The target is a LuxR family transcriptional regulator from a candidate division NC10 bacterium.

Target sequence: MATRIFLVDDHPIVRQALRRLLEQNGLDVVGEARDAAEALRRAGELCPDVVVLDVARPVARCLSAAREIVRSVPLKGMILVAFEDYLVAEAFRAGARGYVLKARVAEDLPTAIQEVAGGEIYLSPGIPSAVVELRPTAANGGSPTP

Starting binder sequence: SDEGLTPEEKAEKAEKKAMLRKLMKKMVKLNAELNKDEKELEESEEENEEVIEEAEEEIDEKDEEWLILLAQYILSQQ

Predicted structure:
């Protein structure tokens, strides 16, 4: 079962590079968009497991786009890719489940996708988990809930 | 913009753009070869030249450096 990935980035050459990277790692890029409006339409039709959003300026617009996609498309998770780590808390508040540093994208992104698709949170090495710490809620007294 | 750059910085910027163009051509050719339809390969080449030209005008310097490194990694995995 190949994880179905949707890429969002303004530049076609960047999307080609990311597609090549992911396909070399046996991952299935099912669609692409250059902006949020296209992403909402296409991802809604394709029902991908994971959206990979390359952070662009202005950041506030990018975070608004991330929030809207997460709200509107039933994903297993969204991963933001960015050069800097100062956005991590805001990214997770917008609904991201993964954050990959661009300098580590070749090393980290394929693993991040698989972990996020499996319900985990992914942060590139060096990002403290405390920034996005999700405290476990008390179990409901039942065995595993999905 | 080259304004305010030293001659050394201008030369380095031009070298990075030339390297990026070379790597982009190799990468898009690789992607086209993985598409086994000969007719689709010819159509891909025109689209890929447009994609390369757009990138040369629009991608900022941080993304250029990043894309160079990523393309080198991708090509090394062949």
């Amino acid at each position: 079962m190949a994880t179905r990935i949707f890429l969002v980035d303004d530049h076609p050459i960047v999307r080609q590079a990311l597609r090549r990277l992911l396909e070399q790692n046996g991952l299935d890029v099912v669609g692409e968009a250059r902006d949020a409006a296209e992403a909402l339409r296409r991802a809604g039709e394709l029902c991908p497991d994971v959206v990979v959003l390359d952070v662009a300026r202005p950041v506030a617009r990018c975070l608004s786009a991330a929030r809207e996609i997460v709200r509107s498309v039933p994903l297993k998770g969204m991963i933001l890719v960015a050069f800097e780590d100062y956005l991590v808390a805001e990214a997770f508040r917008a609904g991201a489940r993964g954050y990959v540093l661009k300098a580590r994208v070749a090393e980290d992104l394929p693993t991040a996708i698989q972990e996020v698709a499996g319900g985990e949170i992914y942060l590139s090495p060096g990002i403290p988990s405390a920034v996005v710490e999700l405290r476990p809620t008390a179990a409901n007294g039942g065995s595993p809930t999905p | 913009s080259d304004e305010g750059l030293t001659p050394e910085e201008k030369a380095e910027k031009a070298e990075k753009k030339a390297m990026l163009r070379k790597l982009m051509k190799k990468m898009v050719k690789l992607n086209a070869e993985l598409n086994k339809d000969e007719k689709e390969l010819e159509e891909s080449e025109e689209e890929n030249e447009e994609v390369i030209e757009e990138a040369e005008e629009e991608i900022d310097e941080k993304d250029e450096e990043w894309l160079i490194l990523l393309a080198q990694y991708i090509l090394s995995q062949q």

All structures and effects on binding described here are computed predictions, not laboratory measurements.

Lys62Asn/Tyr73Phe in the binder produces looser predicted binding than the parent, meaning the best design so far, which here is the starting sequence. Both positions lie in the binder's third helix. Lys62 packs against the target's Phe83 and forms a salt bridge with its Glu84, whereas the shorter, neutral asparagine only grazes Phe83. Phe73 keeps the tyrosine's contacts with target Leu21 and Ala106, while binder Trp66 loses touch with target Leu18. The missing salt bridge is a plausible cause, though two simultaneous mutations leave that unproven.

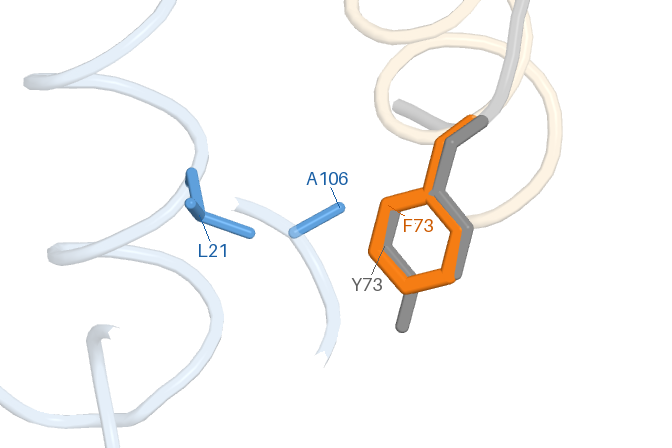
Tyr73Phe beside target Leu21 and Ala106, with the old side chain in gray, the new one in orange and target residues in blue. Each close-up shows one of several predicted models, with close polar atoms joined by dashes; the text follows the consensus of the predictions, so the two can differ.

As a result of Ile59Val/Leu67Met, predicted affinity holds. Valine, in the loop before the third helix, rests on the target's His11 as isoleucine does. Within that helix, Leu67 touches only target Ile13, while the flexible methionine also reaches His11 and Val14. Other contacts shuffle: binder Leu20 and Ala71 gain Ile13, for example, as Val51 and Ala55 lose it. The gains and losses may simply cancel, and the parent stays.

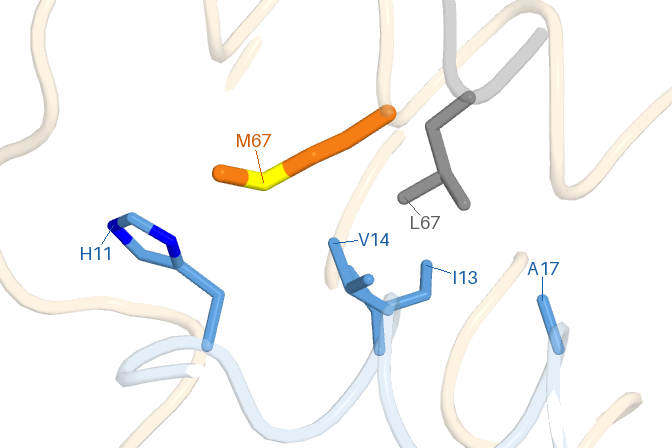
Leu67Met with target His11, Ile13, Val14 and Ala17.

The short version for Leu30Val/Glu54Gln: likely worse binding in the model. Leu30, in the first helix, lies against the target's Arg20, which the shorter valine scarcely reaches. Glu54, in the second helix, packs on target Pro12 and pairs with target Arg34, but uncharged glutamine finds no stable partner. Binder Asn31 also loses Arg20, and Trp66 loses target Leu18. With several contacts weakened together, neither mutation can take the blame alone.

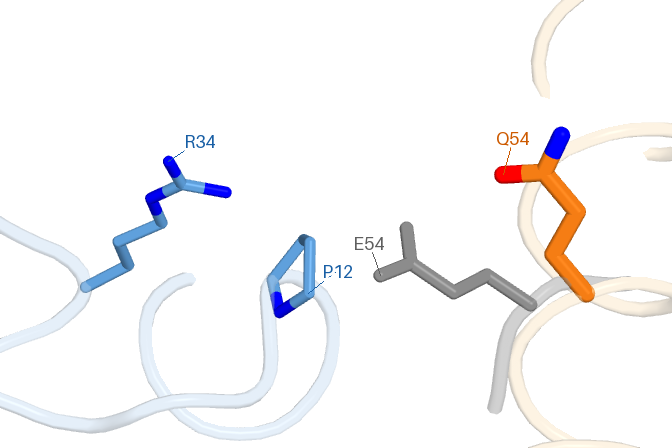
Glu54Gln with target Pro12 and Arg34.

With Glu54Trp/Ile74Val applied, binding is predicted to be reduced, and the model cannot place the binder with confidence. That leaves only the old contacts to reason from. Tryptophan removes the charge that pairs with the target's Arg34 and adds considerable bulk. Valine trims Ile74, a third-helix residue that packs against target Ala17, Arg20 and Leu21 while its backbone hydrogen bonds to Gln24. Either change could be responsible.

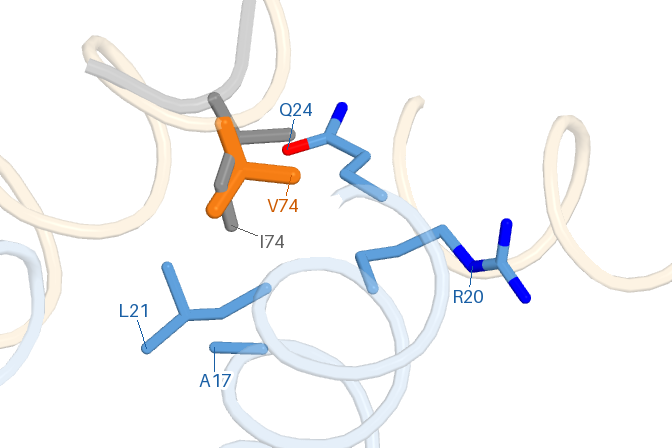
Ile74Val with target Ala17, Arg20, Leu21 and Gln24.

Here is how the Gln78Glu variant fares: it is predicted to bind about as well as the parent. At the binder's C-terminus, Gln78 just brushes the target's Gln24. Glutamate hydrogen bonds to that residue and forms a salt bridge with target Arg20, with a few packing contacts shifting elsewhere. An exposed ion pair at a mobile chain end often earns little, since it competes with water and restricts motion, which may be the case here. The mutation is not kept.

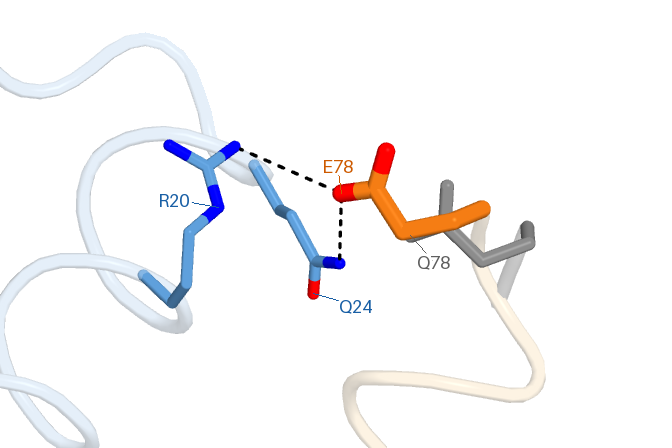
Gln78Glu with target Arg20 and Gln24.

Tyr73Gly, compared with the parent, produces looser predicted binding, with no reliable bound structure. The tyrosine ring covers the target's Leu21 and Ala106, and glycine has no side chain to offer them. Glycine also tends to destabilize helices, so the cost may come from both lost packing and a less stable third helix.

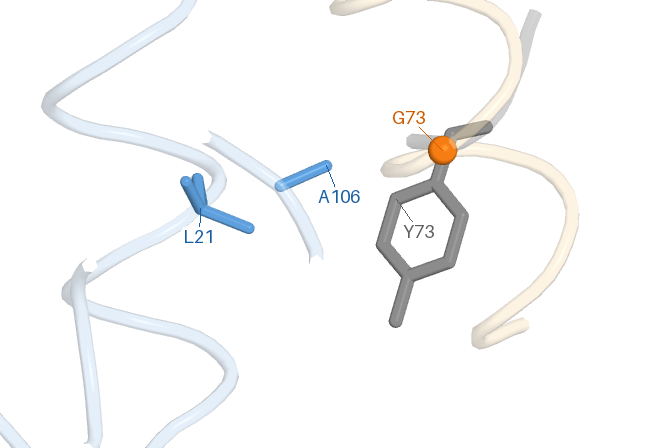
Tyr73Gly with target Leu21 and Ala106.

As a result of Glu58Ile/Ile74Tyr, predicted affinity falls sharply, and the binding mode becomes uncertain. Glu58, in the second helix, sits near the target's Asp10, so removing its negative charge might look helpful. Tyrosine, however, brings a large ring to the spot where Ile74 fits against target Ala17, Arg20 and Leu21. A poor fit there could outweigh any relief of repulsion, but the two effects cannot be separated.

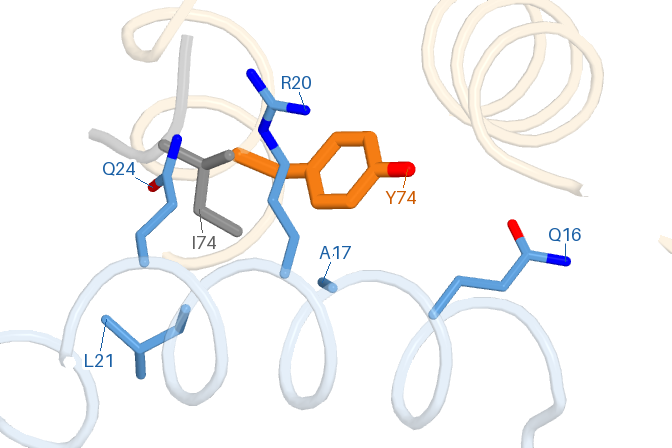
Ile74Tyr with target Gln16, Ala17, Arg20, Leu21 and Gln24.

The short version for Asn31Glu/Val51Glu: much worse predicted binding, without a trustworthy pose. Asn31, in the first helix, packs against the target's Arg20, seemingly a welcoming neighbor for glutamate. Val51, in the second helix, lies on target Pro12 and Ile13. Pressing a carboxylate against those nonpolar residues would strip it of water without supplying a partner, though the change at position 31 may also contribute.

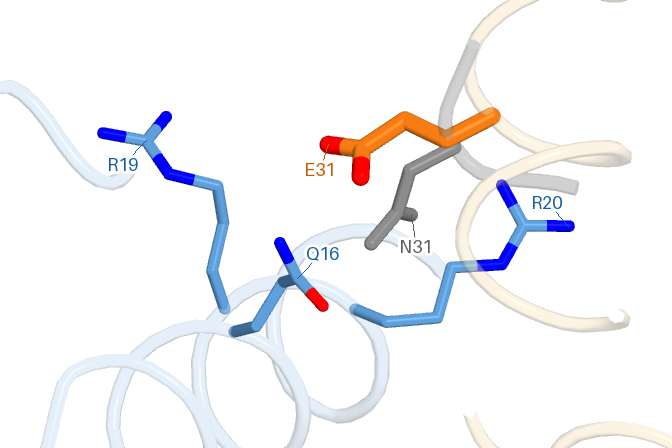
Asn31Glu with target Gln16, Arg19 and Arg20.

With Asn31His/Asp60His applied, binding is expected to be greatly reduced, and no dependable complex emerges. Histidine puts a bulkier ring where Asn31 meets the target's Arg20. Asp60, in the loop between the second and third helices, has no consistent target contact in this parent, so the contacts say little about its role. Aspartates often stabilize turns and helix starts, making an indirect effect possible.

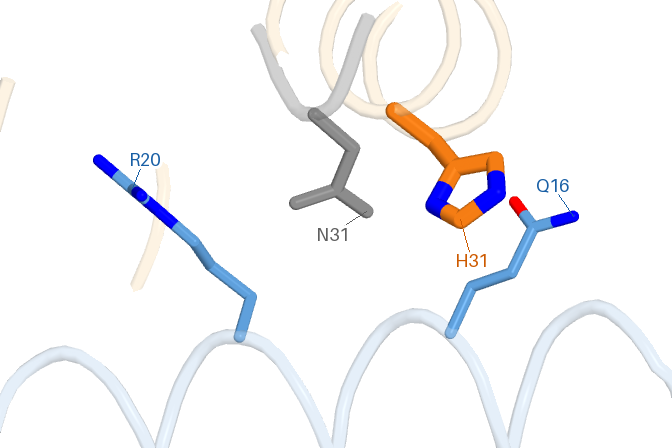
Asn31His with target Gln16 and Arg20.

As for the Leu34Met variant, the model has it binding about the same. Leu34, in the first helix, packs against the target's Arg20, and methionine makes only glancing contact. Since loosening this contact has no clear cost, it probably contributes little. The parent is unchanged.

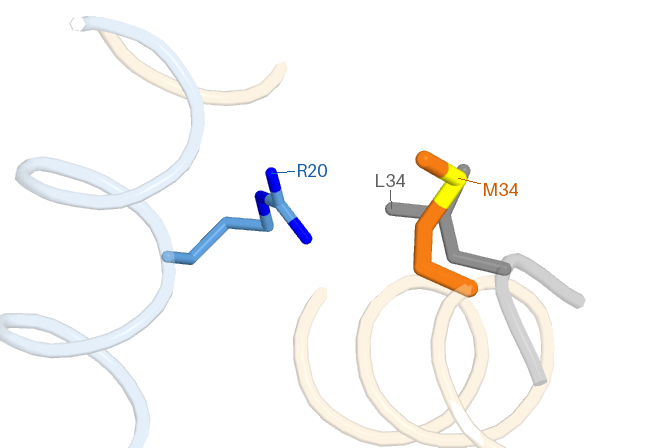
Leu34Met with target Arg20.

Ile74Met produces far looser predicted binding than the parent, and the model settles on no convincing pose. This time position 74 changes alone. Methionine is hydrophobic and similar in size to isoleucine, but it is unbranched and more flexible. The surface formed by target Ala17, Arg20 and Leu21 therefore seems to need isoleucine's particular shape, a reading consistent with the earlier designs containing valine and tyrosine.

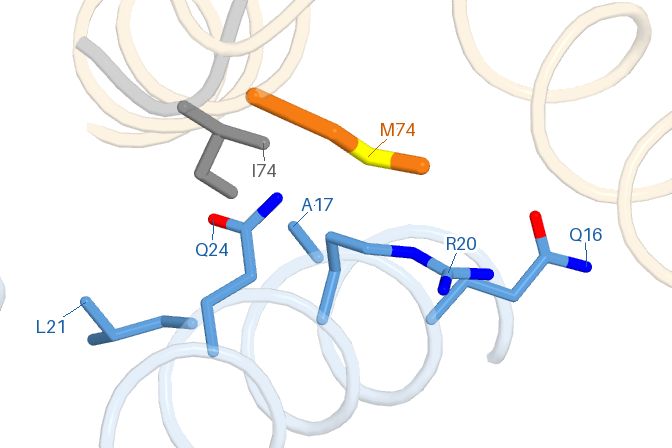
Ile74Met with target Gln16, Ala17, Arg20, Leu21 and Gln24.

As a result of Val51Ile, predicted affinity increases. Isoleucine packs against the same target residues as valine, Pro12 and Ile13, and its extra carbon probably fills that nonpolar patch more fully. The surroundings adjust too. Binder Asn31 moves from target Arg20 to Gln16, Glu58 gains target His11, Gln77 gains target Gln24, and Glu54 loses target Pro12. This design becomes the parent.

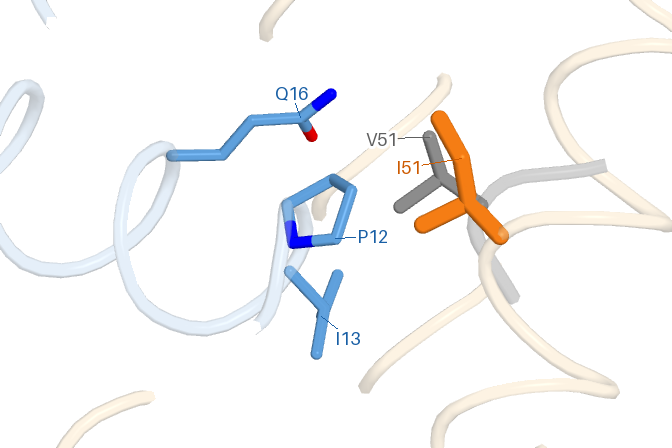
Val51Ile with target Pro12, Ile13 and Gln16.

The short version for Ala55Met/Asp63Tyr: likely worse binding, with the binder modelled in a different pose. Ala55, in the second helix, lightly touches the target's Ile13, and the longer methionine makes no lasting contact. In the third helix, Tyr63 still packs on target Phe83 but cannot reproduce the aspartate's salt bridge with target Lys102. The lost charge pair, the added bulk or both may account for the shift.

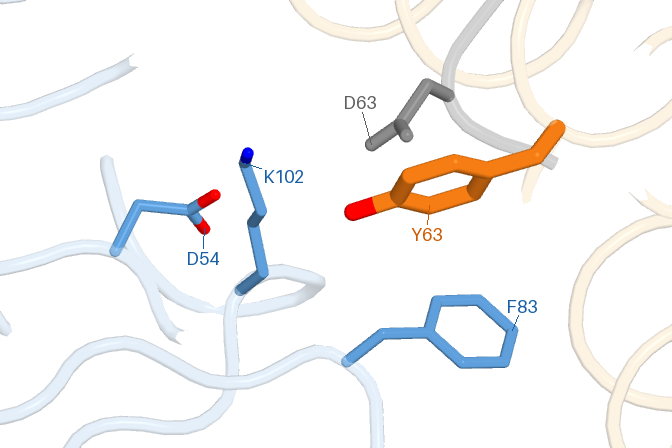
Asp63Tyr with target Asp54, Phe83 and Lys102.

With Asp60Leu applied, predicted binding is greatly reduced, and the binder's placement is unresolved. In the current parent, Asp60 forms a salt bridge with the target's Arg57, which leucine cannot do. Yet the histidine-containing design also fared badly when its parent showed no such bridge. Aspartate may therefore help shape the binder's loop as well as supply a charge.

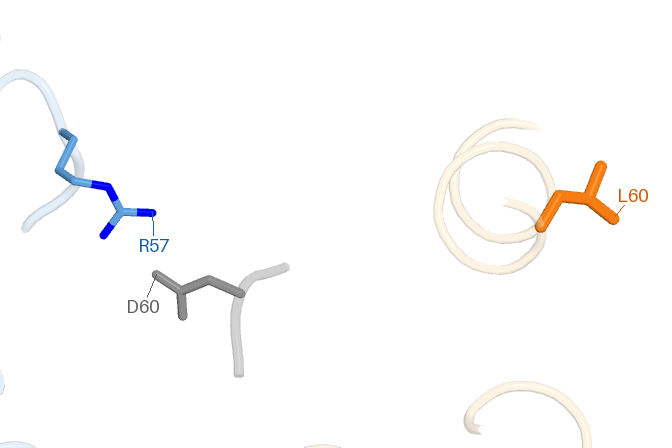
Asp60Leu, laid onto the parent's pose, with target Arg57.

Here is how the Trp66Phe variant fares: it is predicted to bind less well. From the third helix, Trp66 packs against target Val14, Leu18, Phe83, Lys102 and Val105, and hydrogen bonds to the backbone of Lys102. Phenylalanine keeps most of the packing but misses Leu18 and has no ring NH to donate. Binder Leu70 picks up target Leu18 and Leu21, apparently without making up the difference. The site seems to reward tryptophan's combination of a broad ring and a hydrogen bond donor.

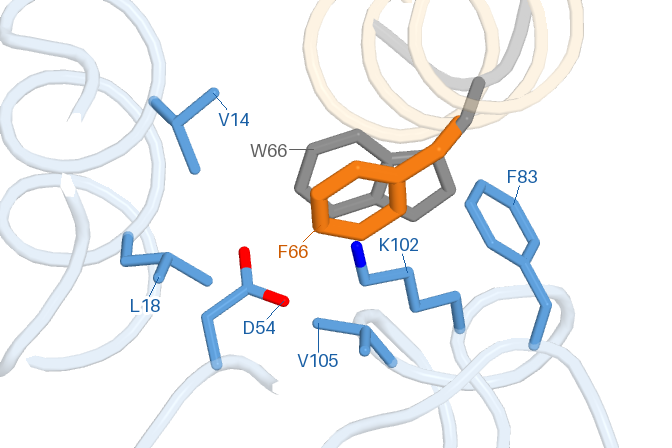
Trp66Phe with target Val14, Leu18, Asp54, Phe83, Lys102 and Val105.

Asn31Met, set against the parent, produces much looser predicted binding and no credible docked structure. Asn31 here rests on the target's Gln16, in a polar neighborhood that includes target Arg20. Methionine is longer and nonpolar. The designs with glutamate and histidine also suffered, although each carried a second mutation, so a small, neutral, polar side chain appears to suit this position.

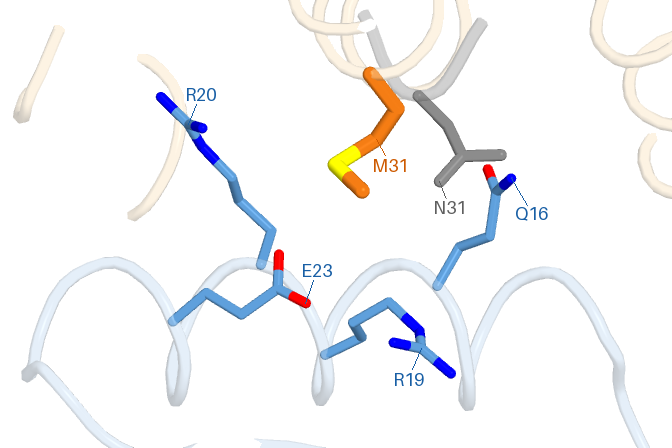
Asn31Met with target Gln16, Arg19, Arg20 and Glu23.

As a result of Val28Lys/Glu58Arg, predicted affinity drops steeply, and the model loses confidence in the pose. Val28, in the first helix, skims the target's Ile13 and Gln16, so lysine brings a charge close to a partly nonpolar surface. Glu58 packs on target His11 near Asp10, and arginine could in principle turn that repulsion into attraction. Any such benefit is not apparent, and the old contacts do not reveal which mutation does the damage.

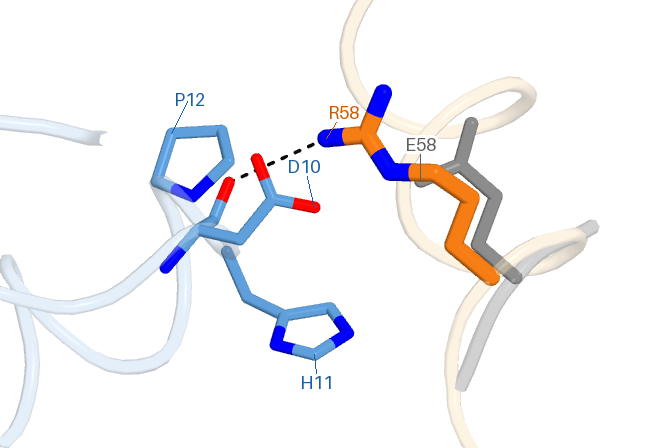
Glu58Arg with target Asp10, His11 and Pro12.

The short version for Val28Phe/Ile59Met: likely better binding in the model. Phenylalanine turns valine's slight touch on the target's Gln16 into real packing, while methionine keeps the loop against target His11. Binder Glu54 regains target Pro12, and Glu58 no longer crowds target Asp10, although Asn31 leaves target Gln16 and Leu34 leaves target Arg20. The new ring contact and the eased repulsion could both help, but neither mutation is tested alone. The pair is carried forward in the new parent.

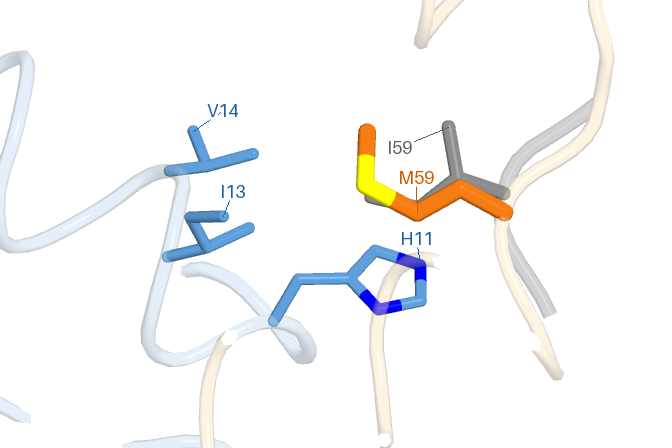
Ile59Met with target His11, Ile13 and Val14.

With Glu58Ser applied, predicted binding is maintained. Glutamate and serine both only brush the target's His11, and the repulsion from target Asp10 is already gone in this parent. Binder Glu54 loses its contacts with target Pro12 and Arg34 at no evident cost, suggesting that this salt bridge is dispensable here. The mutation is not adopted.

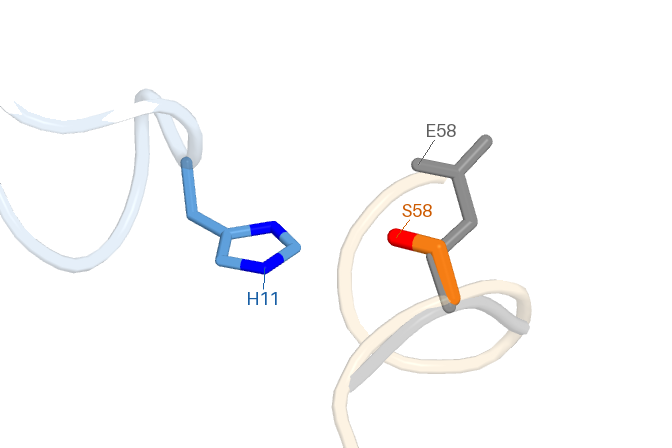
Glu58Ser with target His11.

The best design overall carries Val28Phe/Val51Ile/Ile59Met. It is predicted to bind far better than the starting binder, with a confidently modelled interface.

Final binder sequence: SDEGLTPEEKAEKAEKKAMLRKLMKKMFKLNAELNKDEKELEESEEENEEIIEEAEEEMDEKDEEWLILLAQYILSQQ

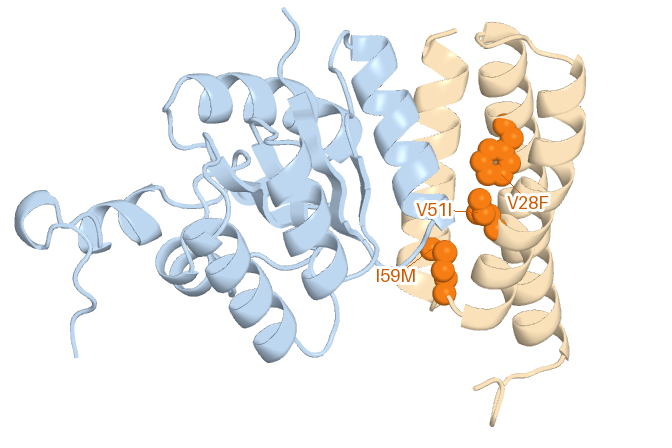
The final complex, with the target in pale blue, the binder in pale orange and the side chains that differ from the start as orange spheres.

For this target, the predictions favor a binder whose third helix supplies closely fitted hydrophobic side chains. That means tryptophan at 66, packing among target Val14, Phe83 and Val105 and bonding to the Lys102 backbone; a ring at 73 over target Leu21 and Ala106; and isoleucine at 74 against target Ala17, Arg20 and Leu21. Binder Leu67 and Leu70 complete this face. From the other helices and the loop, the model prefers isoleucine at 51 on target Pro12 and Ile13 and, as a pair, phenylalanine at 28 on target Gln16 with methionine at 59 on target His11.

Among the polar positions, the predictions favor keeping binder Asn31, which hydrogen bonds to target Arg20 in the final model, and Asp60 in the loop. Binder Lys62 and Asp63, paired with target Glu84 and Lys102, also look worth preserving, though each was changed only alongside another mutation. Binder positions 34, 58 and 78 tolerate the single replacements tried, without predicted gain. The changes to avoid are shrinking the rings at 66 and 73, reshaping Ile74, lengthening Asn31, making position 60 hydrophobic and, more tentatively, placing charges at 28 or 51 near the target's Ile13.